A phenylalanine in a loop near the C-terminus marks one end of a largely helical binding site on the target, a head-tail connector protein from Eubacteriales. The binder is an 85-residue minibinder with three helices at the interface. All structures and effects described here are model predictions, plausible but not verified by measurement.

Target sequence: MTLEELKSWIHVDFNDDDGKLEIIRCASIEYIEDALGRYNEKRAKQKLLVATLAEDMYEKNRYTVDDKDEKVRYIIKSIINQEQLIGDDFVK

Starting binder: QSALEAALERLDSGIPMSKEDQINIINLLIRYSTRIIRRVRRKLREYRRRHGRSPRVERMARELIRDAIMNIITLLLIRELILNQ

The two are predicted to dock like this:
Amino acid sequence: MTLEELKSWIHVDFNDDDGKLEIIRCASIEYIEDALGRYNEKRAKQKLLVATLAEDMYEKNRYTVDDKDEKVRYIIKSIINQEQLIGDDFVK
Amino acid sequence: QSALEAALERLDSGIPMSKEDQINIINLLIRYSTRIIRRVRRKLREYRRRHGRSPRVERMARELIRDAIMNIITLLLIRELILNQ
Repeated sequence: MTLEELKSWIHVDFNDDDGKLEIIRCASIEYIEDALGRYNEKRAKQKLLVATLAEDMYEKNRYTVDDKDEKVRYIIKSIINQEQLIGDDFVK
Repeated sequence: QSALEAALERLDSGIPMSKEDQINIINLLIRYSTRIIRRVRRKLREYRRRHGRSPRVERMARELIRDAIMNIITLLLIRELILNQ
């Protein structure tokens, strides 16, 4: 899926976020490759999954310019919690 | 983890960090988040082998992986922001 296809899917008709959208596009494809073992661009269902995941990520990260220290702090705490859950073998 | 706790203490100190130190912390967190994805996959395979598929555990694993990927994307975006300053 190309950057222009992604922009069309999420109804972005400006270029200001192209750098952000390219990162999101690549990461969404990597997530699908990790989940399925292979991303097949010709399978419409897989392309839709990438577009949907990328749209979700874009909406949740639309403004990351402000308060980047708070976002990093939140991520550190999130990682610590995630590692505890994994160490507990999905307890309960 | 002591490295994660040290990074948190640096942020909480209020002392400005150099661009290099900020990038080093971001890269550290990306490495930890990537490791989480690998560990979740390994633990899920082990769980399936021992107990079969559990809808609850499958959901938990998917959410952990999604959250880790969201963290990586946020960190990559912040890294680009820092590098363009």

That phenylalanine, target Phe90, meets binder helices 2 and 3. Helix 3 also runs past target Tyr31, Met57 and Ile75, while helices 1 and 2 cover target Ile76 and Ile79. Each trial makes replacements in the best binder so far, called the parent sequence.

## Trial 1

Change: Leu44→Tyr and Ile69→Leu. Predicted hold on the target: neither tighter nor looser. Binder Tyr44 rests against target Phe90, which leucine only grazes, and position 69 stays on target Tyr31. A hydrogen bond from binder Arg56 to the Phe90 backbone is lost, perhaps offsetting the gain. The parent sequence stands.

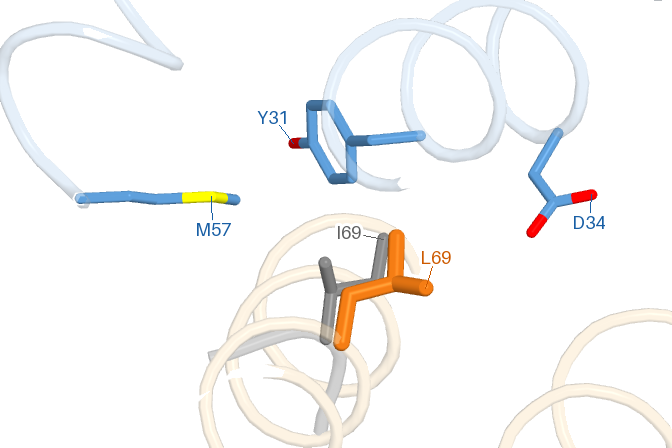
Ile69→Leu near target Tyr31, Asp34 and Met57, with the old side chain gray, the new one orange and target residues blue. Only one of the repeated predictions is pictured each time, with dashes for its possible hydrogen bonds; the text follows the consensus of the predictions, so the two can differ.

## Trial 2

Applied to the parent sequence, Thr34→Lys is predicted to be binding-neutral. Threonine has no steady partner, whereas lysine lies against target Tyr31. Elsewhere, binder Lys43 loses its salt bridge to target Asp89. The replacement is not kept.

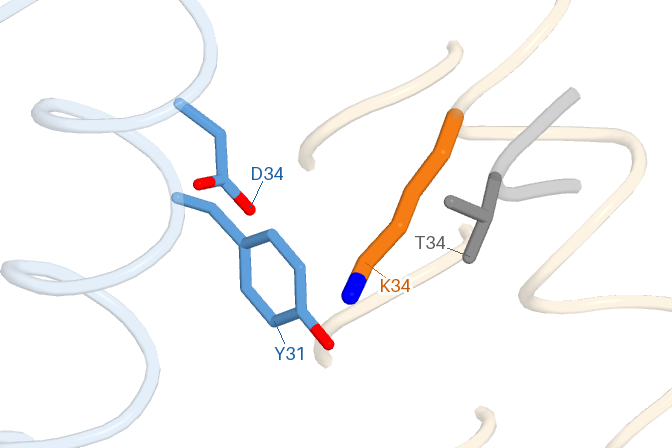
Thr34→Lys beside target Tyr31 and Asp34.

## Trial 3

The variant Leu75→Arg with Glu80→Gly is predicted to be strongly affinity-lowering and is discarded. The original residues touch target Ile75 and Ile23, respectively, but the variant cannot be placed reliably. A charge facing a hydrophobic surface, or a helix loosened by glycine, could be responsible.

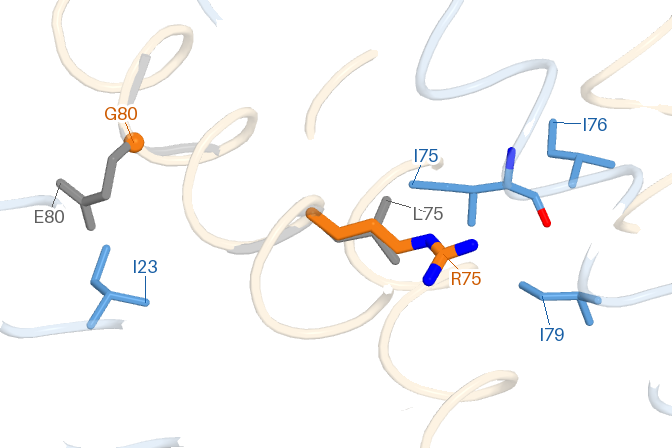
Leu75→Arg and Glu80→Gly, laid onto the earlier pose, with target Ile23, Ile75, Ile76 and Ile79.

## Trial 4

Change: Ile36→Val, Ile69→Phe and Ile73→Val. Predicted hold: tighter. Binder Phe69 keeps target Tyr31 and adds target Ala27, which position 73 gives up while staying on target Met57. Binder Val36 releases target Ile79 but retains its other partners. The larger ring and the smaller valine one turn away may complement each other, although no replacement is isolated. All three enter the parent sequence.

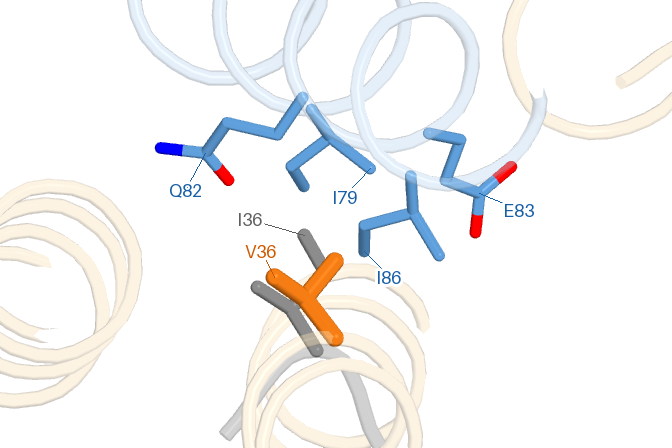
Ile36→Val among target Ile79, Gln82, Glu83 and Ile86.

## Trial 5

Together, Val40→Thr, Leu44→Ala and Ile82→Val are computed to be binding-neutral and are not kept. Positions 40 and 44 both touch target Phe90 afterwards, while position 40 leaves target Ile86 and position 82 recedes from target Lys68. These contacts appear to tolerate some trimming.

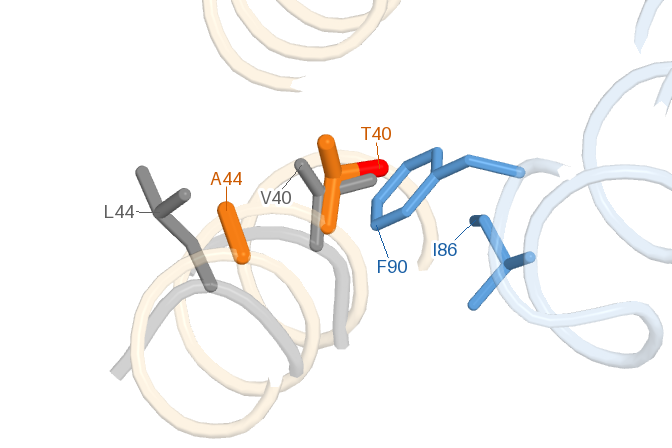
Val40→Thr and Leu44→Ala near target Ile86 and Phe90.

## Trial 6

Variant Val73→Leu is predicted to be affinity-lowering, so valine stays. Leucine reaches beyond target Met57 to target Ile23 and Ile24, but binder Leu77 loses both isoleucines and binder Phe69 loses target Ala27. The longer side chain probably gains its contacts by crowding its neighbours.

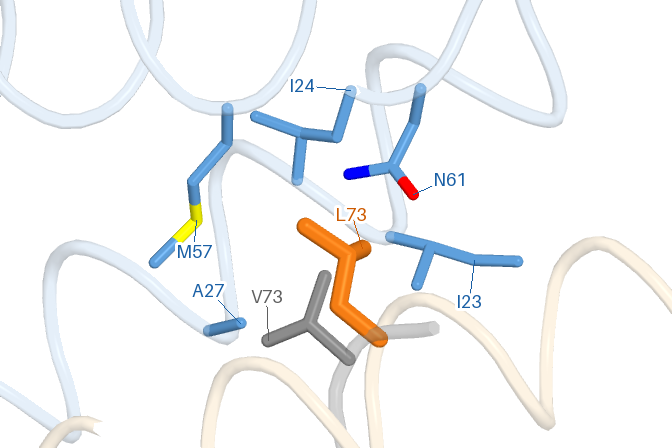
Val73→Leu among target Ile23, Ile24, Ala27 and Met57.

## Trial 7

Change: Glu63→Gln and Met70→Gly. Predicted hold: much tighter. Position 63 has no steady partner either way, and glycine largely gives up methionine's contact with target Met57. Binder Ile65 now reaches target Tyr31, and binder Arg66 reaches target Leu53. Less bulk may let helix 3 settle closer, though removing a negative charge near an acidic target may also help. Both replacements join the parent sequence.

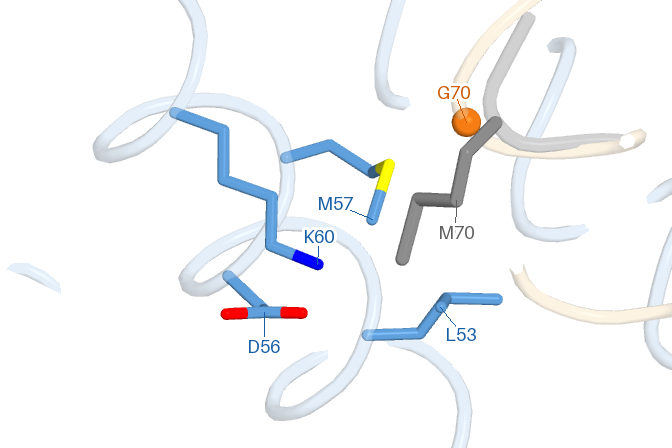
Met70→Gly facing target Leu53, Asp56, Met57 and Lys60.

## Trial 8

Applied to the parent sequence, Leu8→Trp with Leu75→Phe is predicted to disfavor binding. Binder Trp8 keeps target Arg73 and Ile76 but loses target Lys77, and binder Phe75 reaches only target Ile75, as leucine does. Several helix 2 contacts vanish while others form, suggesting that the bulky rings shift the binder. Both leucines stay.

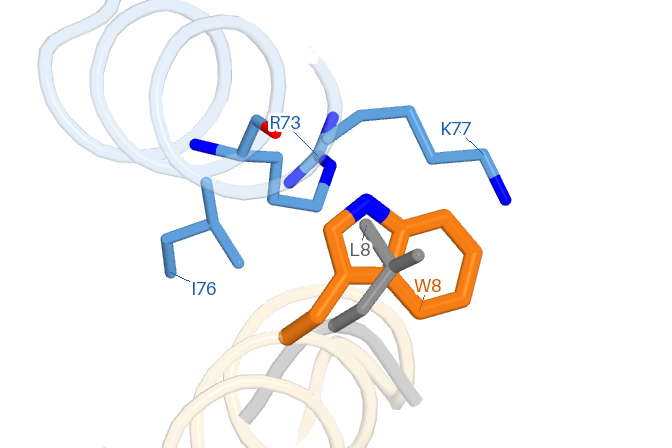
Leu8→Trp against target Arg73, Ile76 and Lys77.

## Trial 9

The variant combining Leu29→Lys, Arg41→Tyr and Glu80→Ser is modelled as strongly affinity-lowering and is dropped. No dependable bound arrangement emerges. In the parent sequence, Leu29 covers target Ile76 and Ile79, Arg41 touches target Asp34, and Glu80 touches target Ile23. Burying lysine against isoleucines is plausibly costly, but the three effects cannot be separated.

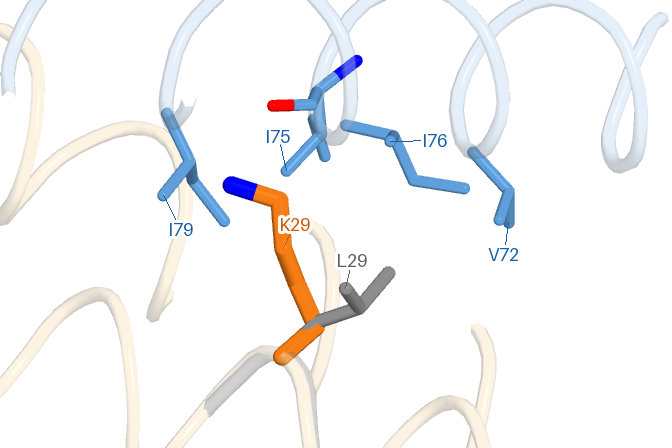
Leu29→Lys, laid onto the earlier pose, with target Val72, Ile75, Ile76 and Ile79.

## Trial 10

Change: Lys43→Phe. Predicted hold: about the same. Lysine touches target Ile86 and Phe90 and forms a salt bridge with target Asp89; the ring simply lies against Asp89 and Phe90. Aromatic packing may make up for the lost charge pair. The parent sequence keeps lysine.

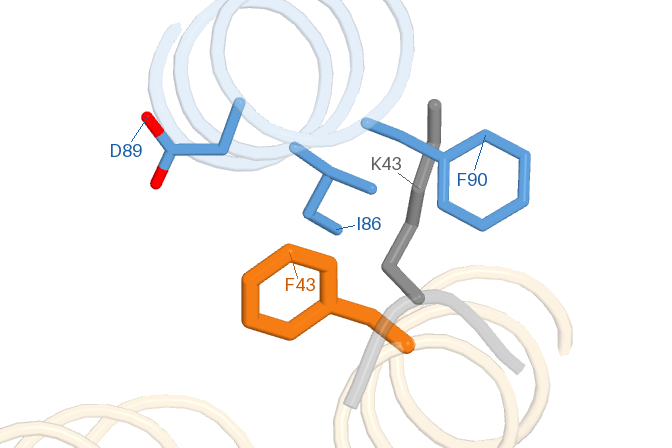
Lys43→Phe near target Ile86, Asp89 and Phe90.

## Trial 11

Together, Tyr32→Thr, Arg39→His and Leu81→Phe are predicted to be binding-neutral and are not adopted. Positions 32 and 39 stay on target Ile79 and Ile86, respectively, and binder Phe81 adds target Lys68. Target Glu83 loses its salt bridges to binder positions 35 and 39, so these seem either dispensable or compensated.

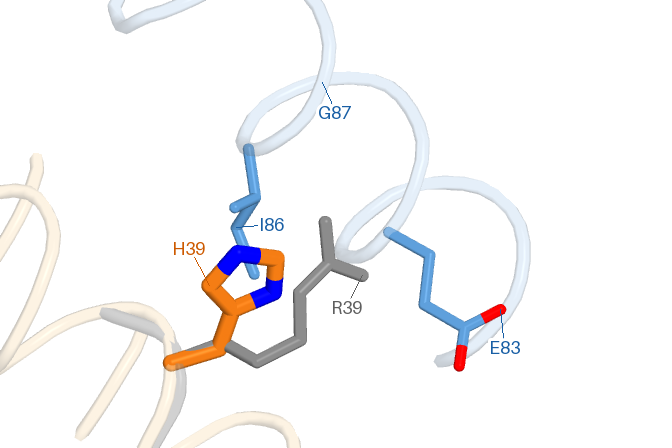
Arg39→His beside target Glu83, Ile86 and Gly87.

## Trial 12

The variant with Lys43→Val, Phe69→Asn and Glu80→Asp is computed to be strongly affinity-lowering and is discarded. Binder Phe69 spans target Ala27, Tyr31, Leu53 and Met57, whereas the small, polar asparagine retains only Tyr31. Uncovering this patch is a likely cost, although position 43 also loses target Ile86 and Asp89. Binder Asp80 still touches target Ile23.

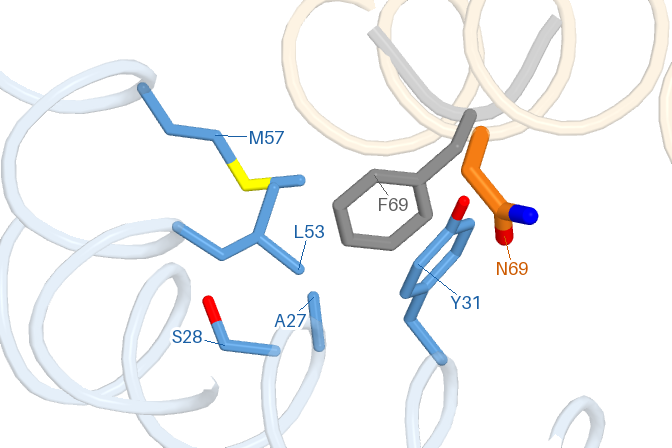
Phe69→Asn among target Ala27, Tyr31, Leu53 and Met57.

## Trial 13

Change: Arg35→Glu, Arg41→Ser and Phe69→Met. Predicted hold: looser. Charge reversal at position 35 removes a salt bridge to target Glu83, and serine loses arginine's contact with target Asp34. Methionine only brushes target Leu53, suggesting that hydrophobicity alone may not substitute for the ring's shape. Any of these losses could contribute, and the parent sequence stands.

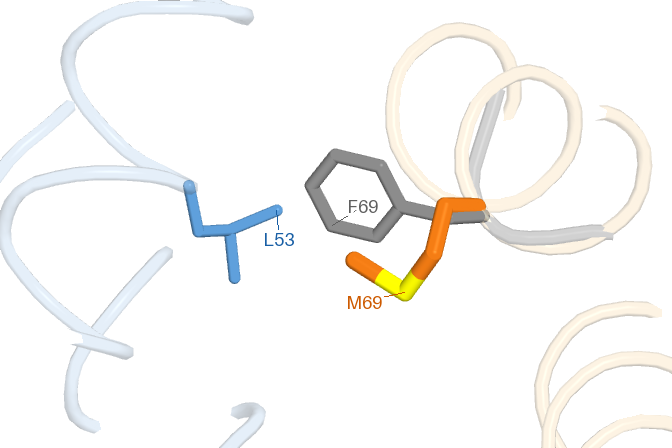
Phe69→Met near target Leu53, with the old binder laid onto the new pose.

## Trial 14

Applied to the current parent sequence, Thr34→Lys is predicted to favor binding and is carried forward. Where threonine has no steady partner, lysine now forms a salt bridge with target Glu30. In trial 2 the same replacement meets target Tyr31 without benefit, so the intervening replacements may have changed what it can reach.

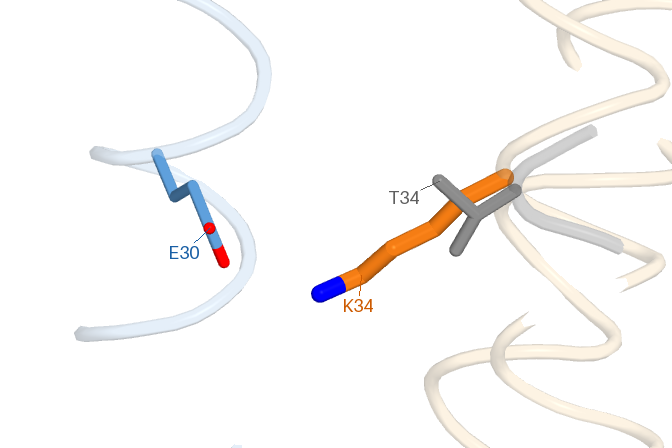
Thr34→Lys beside target Glu30.

## Trial 15

The variant with Met60→Tyr, Arg66→Lys and Val73→Phe is predicted to be strongly affinity-lowering and is dropped. Position 60 stays on target Phe90, but position 66 loses target Leu53 and its salt bridge to target Asp56. Binder Phe73 spreads from target Met57 onto target Ala27, Ser28 and Leu53. Crowding there would agree with trial 6, though it is not isolated here.

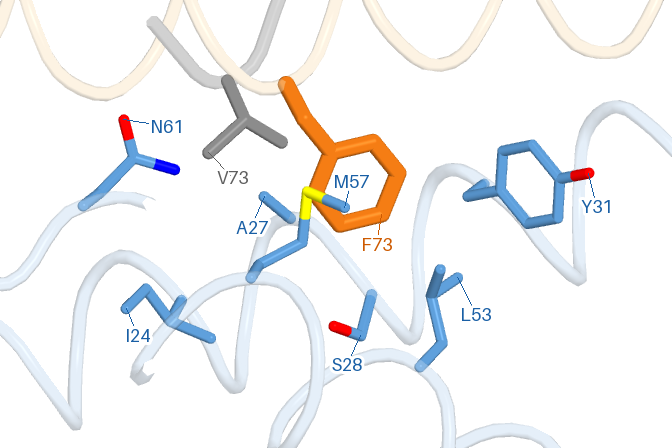
Val73→Phe among target Ala27, Ser28, Leu53 and Met57.

## Trial 16

Change: Leu8→Met, Arg66→Lys and Thr74→Lys. Predicted hold: neither tighter nor looser. Methionine keeps leucine's partners, and binder Lys66 this time retains the bridge to target Asp56. Binder Lys74 preserves the hydrogen bond to target Asn61. The lysines approach like charges, target Lys60 and Lys71 respectively, without evident net cost. Nothing is carried forward.

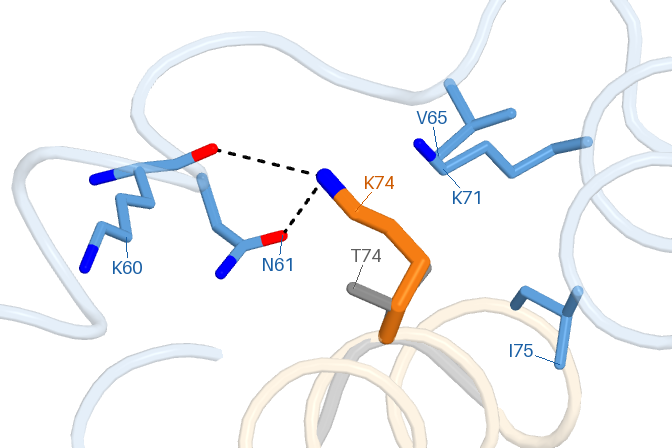
Thr74→Lys near target Lys60, Asn61, Lys71 and Ile75.

## Trial 17

Applied to the parent sequence, Arg39→Pro is expected to disfavor binding, so arginine stays. Proline scarcely reaches target Ile86, and both salt bridges to target Glu83 disappear. Because trial 11 loses those bridges without a net penalty, distortion of helix 2 by proline is the likelier cause.

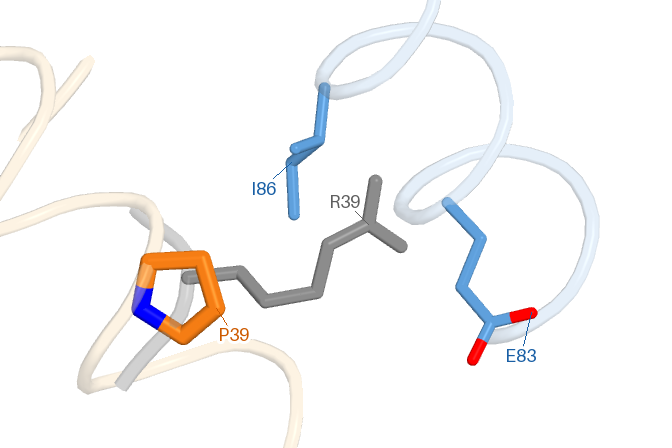
Arg39→Pro beside target Glu83 and Ile86.

## The final design

The best design is the parent sequence from trial 14, predicted to bind far better than the start, with a confidently modelled interface. It carries Thr34→Lys, Ile36→Val, Glu63→Gln, Ile69→Phe, Met70→Gly and Ile73→Val.

Final binder: QSALEAALERLDSGIPMSKEDQINIINLLIRYSKRVIRRVRRKLREYRRRHGRSPRVERMARQLIRDAFGNIVTLLLIRELILNQ

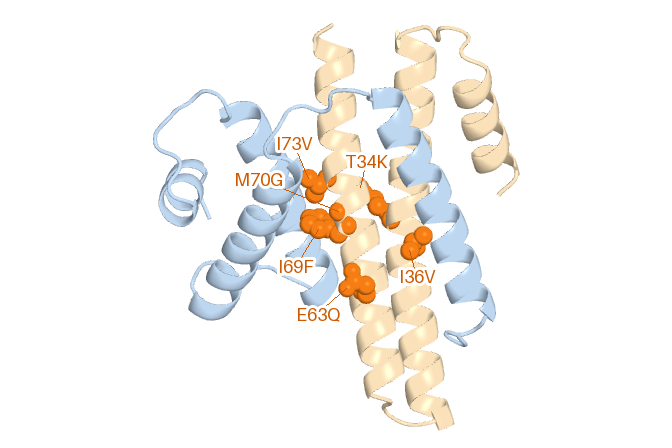
The final complex, with the target pale blue, the binder pale orange and side chains that differ from the start as orange spheres.

The predictions favor an aromatic ring at binder position 69, covering target Ala27, Tyr31, Leu53 and Met57, with small neighbours at 70 and 73. They favor aliphatic side chains at 8, 29 and 75 against the target's isoleucine-rich helix, and retain nonpolar packing from 57, 60 and 64 around target Phe90. Positive residues at 34, 35, 39 and 66 pair with target Glu30, Glu83 and Asp56, although only Lys34 shows a benefit of its own.

The predictions disfavor extra bulk at 73 and proline at 39. Combined replacements also argue, less directly, against large rings at 8 and 75 and positive charges at 29 and 75. Binder Glu80 is prudently kept: every variant replacing it fares far worse, though none replaces it alone.